A binder for this site on a bacterial HicA family toxin, part of a type II toxin-antitoxin system, faces a mixed chemical problem. The largely helical surface sets tryptophan, leucine and isoleucine among positively charged arginines and lysines, so nonpolar groups that favor burial lie beside charges that need water or a polar partner.

The target sequence is: MKVWRLLAKAIRGPGSCRFAEIQILVEALGFRLSRVAGSHHIYTHPGIPEIVNLQDVKGMAKAYQVRQVLKLMRRYNLTLESHE

The starting binder, a 125-residue nanobody, is: EVQLVESGGGVVQPGGSLRLSCAASGFTLGRDDMYWYRQAAGIERELIAAIFLLGITHYVDSVKGRFTISRDNSENTMYLQMNSLRAEDTGLYYCARESGDSLEVTDSADFIDSWGQGTLVTVSS

Folding the sequences together gives this model.
């Protein structure tokens, strides 16, 4: 699965993304998992102050959390990296 | 009828620049995901750049920092600004369209609804 296809999917349908897909996407944007508290998966990025909270709801990501990731991507001009 | 017509290809020296255009008709370009692909001789077409809704763009590593995809919705035209060209950028450049109606994710290019005919870029000394 090419990550840029996941990005296209998230842009067109934020409410149609699986949790695992958004985990892959945020990691490709440079976020790393910091901690897990219940259903909440907290990601941080060394270049920005905001955190990303993702919740696994029966295998699906929440639409507003996907939209928040896209907002940060735009604000900070993040690009997809092959984990580097 | 949907049509995509590329132009702006040509012969250029290494380090040079070209600007490709993709004129669209039969659909509203700004409502769809749009792509540039290139094909070197004997190789499958490869994605080089994408422009999505919200102005979000994606570039493959080999062109990042050198190529810029953009679109002008009033002209129904997409562009590819290519700077710092290299010999390996030589190839046939296609614009491509994906309708915004599909949410399916696939690794193949089968999601492309329409292709242009291509414009040739040759980078040689």
């Amino acid at each position: 699965m090419k990550v840029w296809r996941l990005l296209a999917k998230a842009i067109r349908g934020p409410g149609s993304c699986r949790f695992a897909e958004i985990q892959i996407l945020v990691e490709a944007l440079g976020f790393r998992l910091s901690r897990v508290a219940g259903s909440h998966h907290i990601y941080t990025h060394p270049g920005i102050p905001e955190i990303v909270n993702l919740q696994d709801v029966k295998g699906m990501a929440k639409a507003y959390q996907v939209r928040q990731v896209l907002k940060l991507m735009r604000r900070y001009n993040l690009t997809l990296e092959s984990h580097e | 009828e949907v049509q995509l017509v590329e132009s702006g290809g040509g012969v250029v020296q290494p380090g040079g620049s070209l600007r490709l255009s993709c004129a669209a008709s039969g659909f509203t370009l700004g409502r769809d995901d749009m792509y540039w692909y290139r094909q070197a001789a004997g190789i499958e077409r490869e994605l080089i750049a994408a422009i999505f809704l919200l102005g979000i763009t994606h570039y493959v590593d080999s062109v990042k920092g050198r190529f810029t995809i953009s679109r002008d919705n009033s002209e129904n035209t997409m562009y590819l600004q290519m700077n710092s060209l290299r010999a390996e950028d030589t190839g046939l450049y296609y614009c491509a369209r994906e309708s915004g109606d599909s949410l399916e994710v696939t690794d193949s290019a089968d999601f492309i609804d329409s292709w242009g005919q291509g414009t040739l870029v040759t980078v040689s000394s």

All structures and binding outcomes here are predictions, with no experimental measurement behind them. Residues are numbered sequentially along each chain, not by an antibody convention, and CDR1 to CDR3 are the nanobody's binding loops. Each variant is made from, and compared with, the best design so far, called the working design.

## Variant 1: Phe111 to Trp

Phe111, in CDR3, rests against the target's Trp4 and Arg5. Predicted affinity after mutation to Trp turns out lower, so Phe stays. No reliable bound structure emerges, but the larger indole may fit poorly between these two side chains.

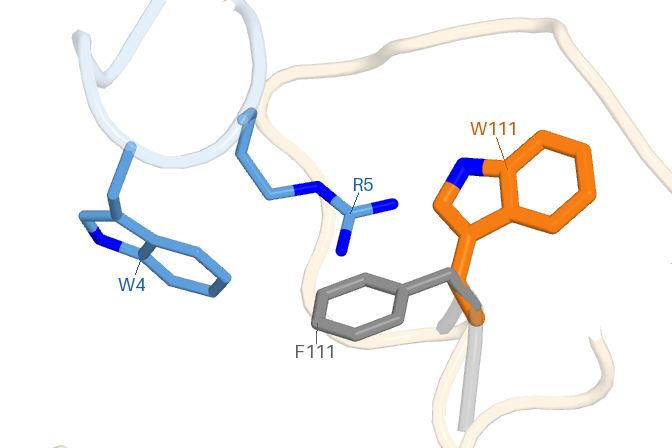
Phe111 to Trp, with the old side chain in gray, the new one in orange, and target Trp4 and Arg5 in blue. These views use one predicted model apiece and draw its polar contacts as dashes; the discussion ignores those that don't recur across predictions.

## Variant 2: Asp107 to Leu

Asp107 of CDR3 touches target Met1 and hydrogen bonds to the backbone of target Lys2. The binder with Leu here is predicted to be weaker than the working design and is set aside. Its placement is uncertain, though Leu's inability to accept a side-chain hydrogen bond is a plausible cause.

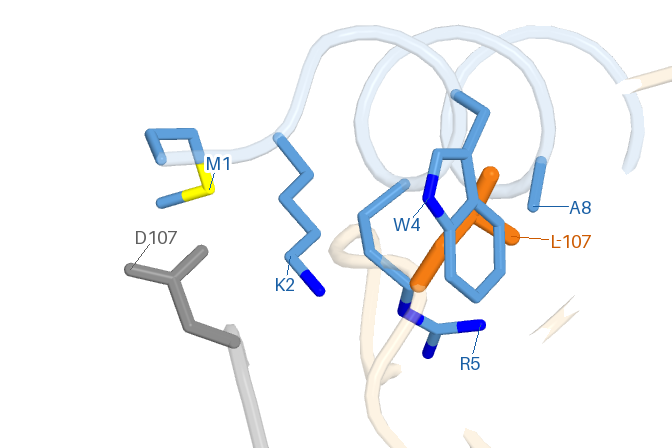
Asp107 to Leu, laid onto the earlier design's pose, with target Met1, Lys2, Trp4, Arg5 and Ala8.

## Variant 3: Tyr35 to Arg

In CDR1, Tyr35 lies against target Trp4 and hydrogen bonds to target Arg5. Swapped into the working design, Arg impairs modelled binding and is dropped. The new contacts are unresolved; the mutation probably sacrifices ring packing while bringing two positive charges together.

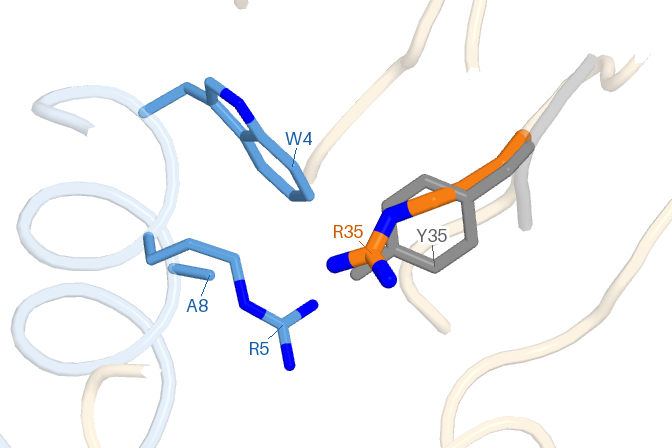
Tyr35 to Arg, with target Trp4, Arg5 and Ala8.

## Variant 4: Ile56 to Ala

Ile56 of CDR2 nestles among the target's Ile11, Met73 and Arg74. The prediction flags Ala as an affinity loss, and Ile remains. There is no dependable model of the complex, but a lone methyl group is probably too short to span these three residues.

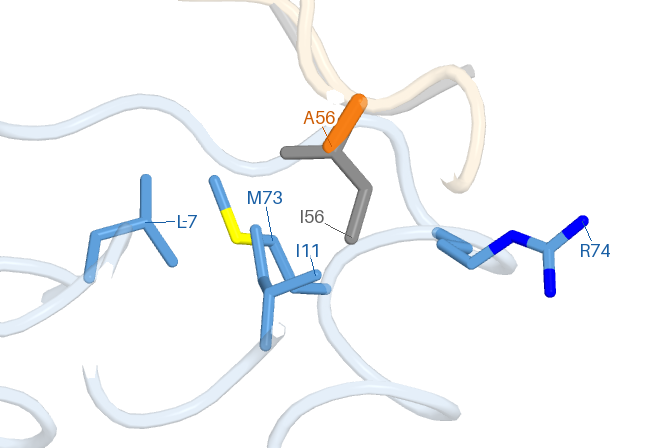
Ile56 to Ala, overlaid on the earlier pose, with target Leu7, Ile11, Met73 and Arg74.

## Variant 5: Ser102 to Asn

Ser102, in CDR3, hydrogen bonds through its backbone to target Arg12. Computed affinity with Asn turns out about the same, and the working design keeps Ser. Asn makes the same bond, which may explain the tolerance, since a main-chain contact needs no particular side chain. The backbone bond from binder Glu104 to target Arg5 disappears without evident cost.

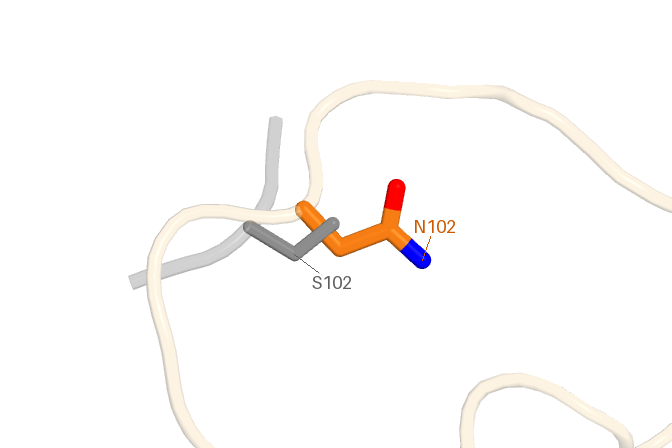
Ser102 to Asn, with no target residue close enough to be drawn.

## Variant 6: Ile56 to Val

Val removes a single carbon from the binder's Ile56, which contacts target Ile11, Met73 and Arg74. This binder is a weaker predicted hit than the working design and is not kept. Its binding geometry is unclear, but the result suggests that branching alone is insufficient and that Ile's full reach matters.

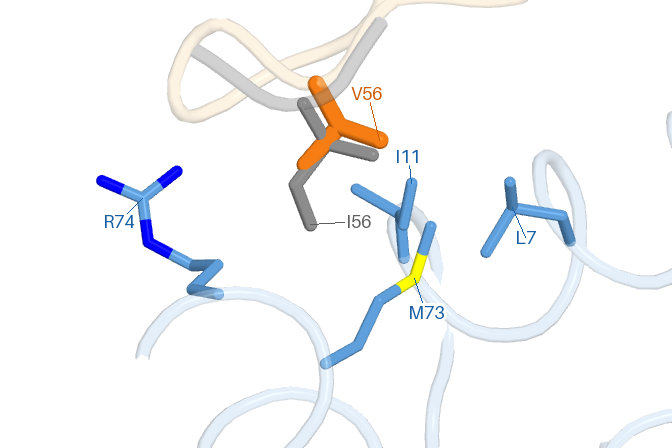
Ile56 to Val, with target Leu7, Ile11, Met73 and Arg74.

## Variant 7: His58 to Ser

His58 of CDR2 leans on the target's Trp4 and Leu80. Placing Ser here impairs predicted binding, so His is retained. The variant cannot be positioned with confidence; a small hydroxyl side chain presumably fails to replace the ring's packing surface.

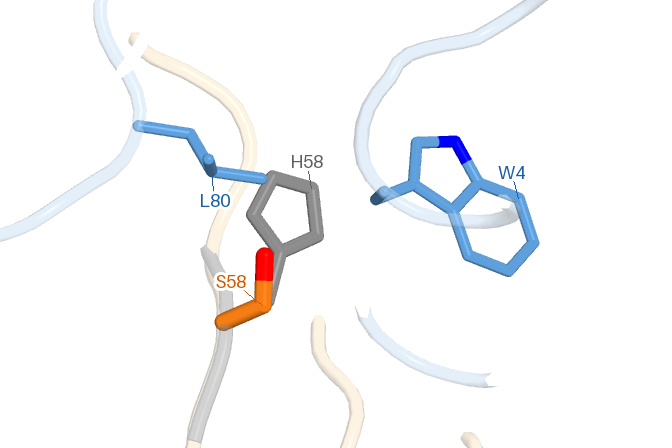
His58 to Ser, superimposed on the earlier pose, with target Trp4 and Leu80.

## Variant 8: Ile56 to Pro

Pro now replaces the CDR2 isoleucine that meets target Ile11, Met73 and Arg74. The mutation is flagged as a computed loss of affinity and is discarded. No trustworthy contacts can be read. Like Ala and Val, Pro probably fills too little of the space, and its ring may also distort the loop backbone.

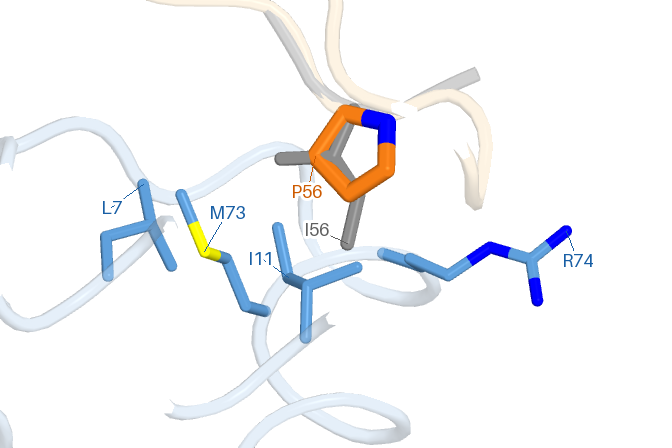
Ile56 to Pro, laid onto the earlier pose, with target Leu7, Ile11, Met73 and Arg74.

## Variant 9: Phe111 to Glu

Glu puts a negative charge where the binder's Phe111 meets target Trp4 and Arg5. Predicted affinity comes out lower, and Phe again stays. The bound arrangement is uncertain, but any attraction to Arg5 apparently fails to repay the lost aromatic packing.

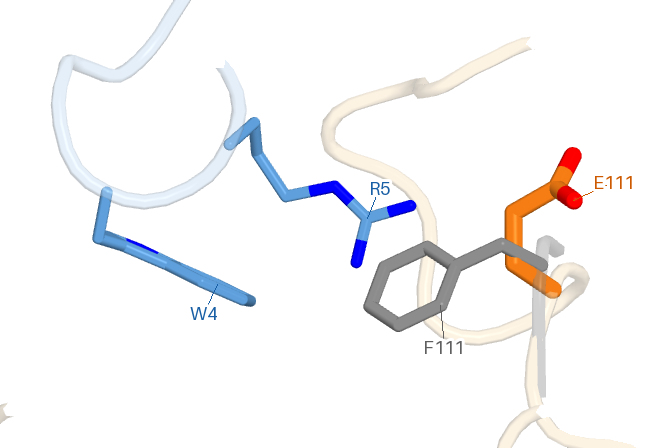
Phe111 to Glu, with target Trp4 and Arg5.

## Variant 10: Leu54 to Val

Leu54, in CDR2, lies along target Arg74 and also hydrogen bonds to it through the binder's backbone. The Val binder is modelled as weaker than the working design and goes no further. Without a reliable structure the cause is conjecture: Val is shorter and branches nearer the main chain, which could disturb both contacts.

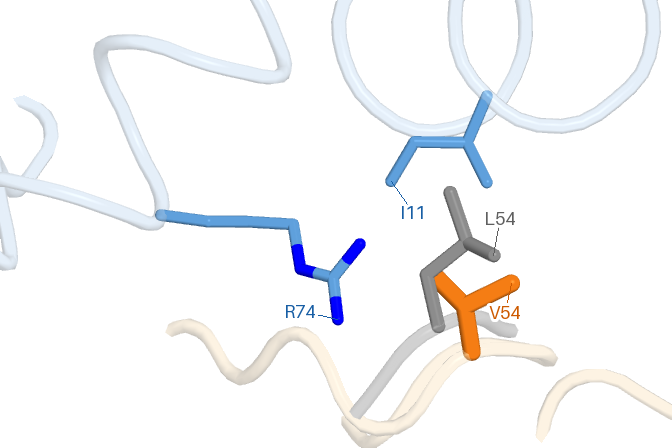
Leu54 to Val, overlaid on the earlier pose, with target Ile11 and Arg74.

## Variant 11: Phe111 to Met

Met offers target Trp4 and Arg5 a flexible nonpolar chain in place of the binder's Phe111 ring. The exchange impairs computed binding and is not adopted. It yields no convincing complex, but together with Trp and Glu it suggests that this position depends on a flat ring of the proper size as well as on hydrophobicity.

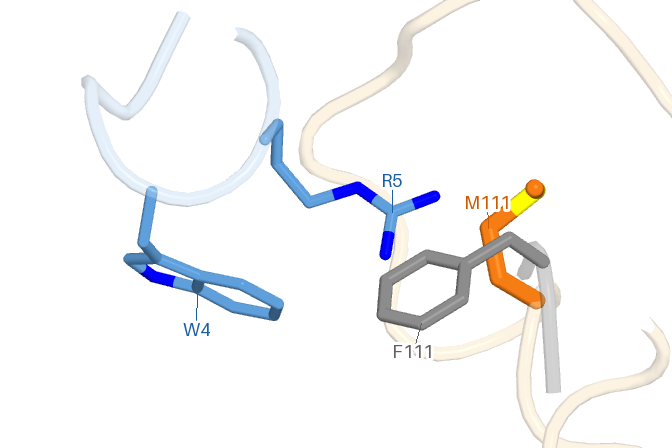
Phe111 to Met, with target Trp4 and Arg5.

## Variant 12: Arg31 to Asn

Arg31 of CDR1 makes no persistent contact with the target. The prediction flags Asn as an affinity gain, and this variant becomes the working design. Asn31 has no lasting contact either, and binder His58 loses its packing against target Leu80, so the contacts do not explain the gain. Removing a positive charge may ease long-range repulsion from the basic target surface.

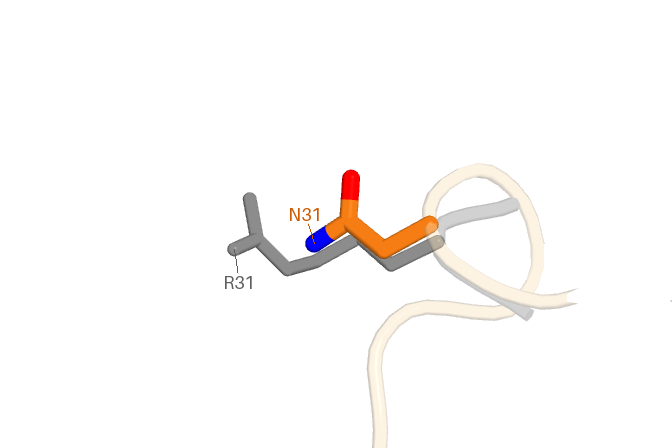
Arg31 to Asn, with no target residue near enough to show.

## Variant 13: Gly100 to Asp

Gly100, in CDR3, only grazes target Arg12. Predicted affinity following mutation to Asp turns out far lower, so Gly is kept. No credible bound structure is available. Although an acid near arginine looks attractive, the loop may need a backbone shape that Gly adopts easily, or may lack room for a side chain.

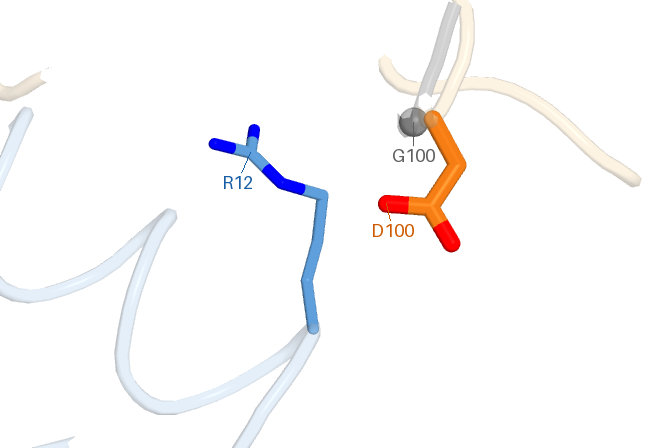
Gly100 to Asp, with target Arg12.

## Variant 14: Phe52 to Val

Phe52 of CDR2 covers Leu7, Ala8 and Ile11 on a target helix. With Val, the binder is predicted to be far weaker than the working design and is rejected. Its contacts cannot be assigned, but so small a side chain would likely leave much of this nonpolar patch uncovered.

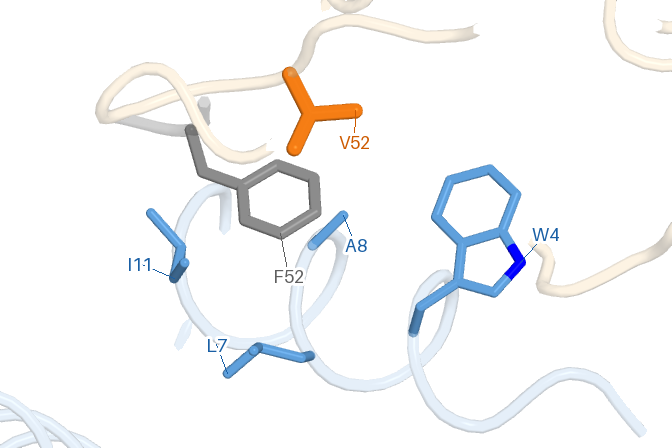
Phe52 to Val, with target Trp4, Leu7, Ala8 and Ile11.

## Variant 15: Asp107 to Met

Met replaces the CDR3 aspartate that touches target Met1 and bonds to the backbone of target Lys2. Introduced into the working design, it severely impairs modelled binding, and Asp remains. The complex is poorly defined, but Met and Leu both lack a carboxylate, suggesting that the start of the target chain prefers a polar or acidic partner.

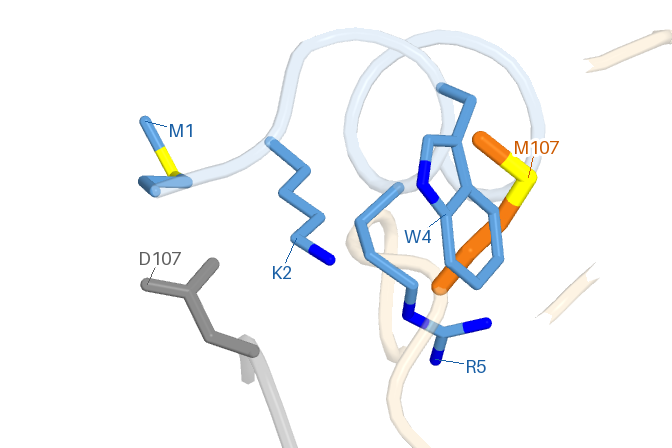
Asp107 to Met, superimposed on the earlier pose, with target Met1, Lys2, Trp4 and Arg5.

## Variant 16: Thr106 to Asp

Thr106 of CDR3 makes only glancing contact with target Arg5. Asp is flagged as a predicted affinity gain and joins Asn31 in the working design. The Asp106 backbone now hydrogen bonds to Arg5, and binder Ser99 gains a backbone bond to target Arg12. No salt bridge from Asp106 appears, so the benefit may come from a better seated loop and general charge complementarity.

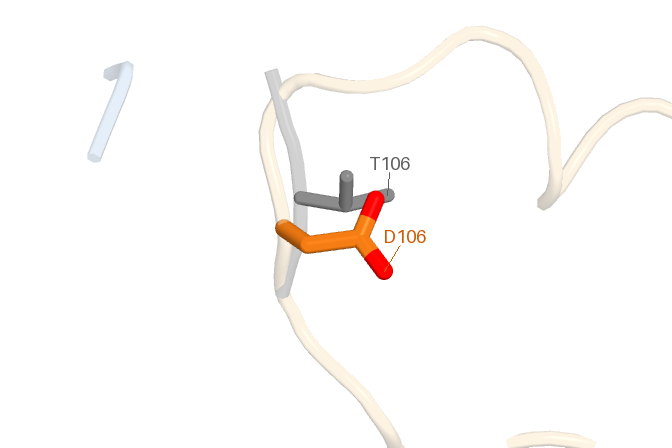
Thr106 to Asp, with no target residue within drawing range.

## Variant 17: Asp33 to His

Asp33, in CDR1, forms a salt bridge with target Arg12. Computed affinity following mutation to His turns out higher, and the mutation is kept. His33 hydrogen bonds to the backbone of target Ala8 and sits against both Ala8 and Ile11.

Target Arg12 loses the Asp33 bridge, its bridge and packing with binder Glu98, and its bond to the backbone of binder Ser102. Salt bridges often yield little net energy because both partners must shed water, so a ring that both packs and hydrogen bonds plausibly outweighs them.

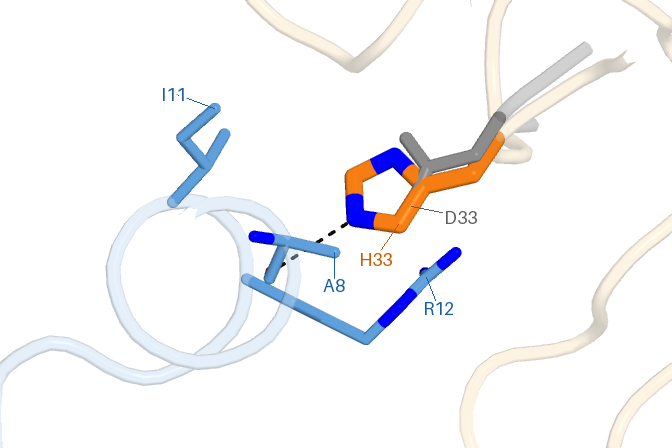
Asp33 to His, with target Ala8, Ile11 and Arg12.

## What the target asks of a binder

The best design overall combines Arg31 to Asn, Asp33 to His and Thr106 to Asp. It is predicted to bind far better than the start, and its interface is modelled with moderate confidence.

Its sequence is: EVQLVESGGGVVQPGGSLRLSCAASGFTLGNDHMYWYRQAAGIERELIAAIFLLGITHYVDSVKGRFTISRDNSENTMYLQMNSLRAEDTGLYYCARESGDSLEVDDSADFIDSWGQGTLVTVSS

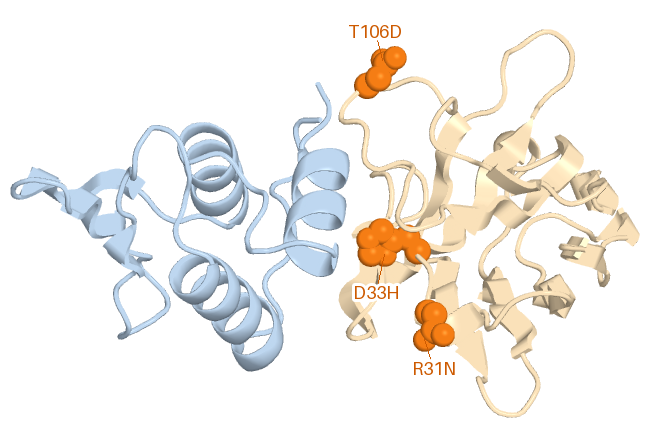
The final complex, with the target in pale blue, the binder in pale orange, and side chains that differ from the start as orange spheres.

The predictions favor a closely fitted core of rings and nonpolar side chains. On the binder, Phe52 covers target Leu7, Ala8 and Ile11, while the full-length aliphatic chains of Leu54 and Ile56 reach target Ile11 and Arg74. The binder's Tyr35, His58 and Phe111 gather around target Trp4, with Tyr35 also hydrogen bonding to target Arg5. At binder position 33, a hydrogen-bonding ring is preferred to the salt-bridging acid.

Around this core, the predictions favor neutral Asn over Arg at binder position 31 and Asp at 106 and 107, although Asp107 ends up only packing against target Lys2. Binder Glu98, never mutated here, retains a salt bridge to target Arg5, and position 102 accepts Ser or Asn.

They disfavor shrinking binder residues 52, 54, 56 or 58, replacing Phe111 with Trp, Glu or Met, placing Arg at 35, and making 107 nonpolar. Even against this basic surface, the predicted value of negative charge depends on its location: Asp helps at 106, whereas position 100 fares far better as Gly.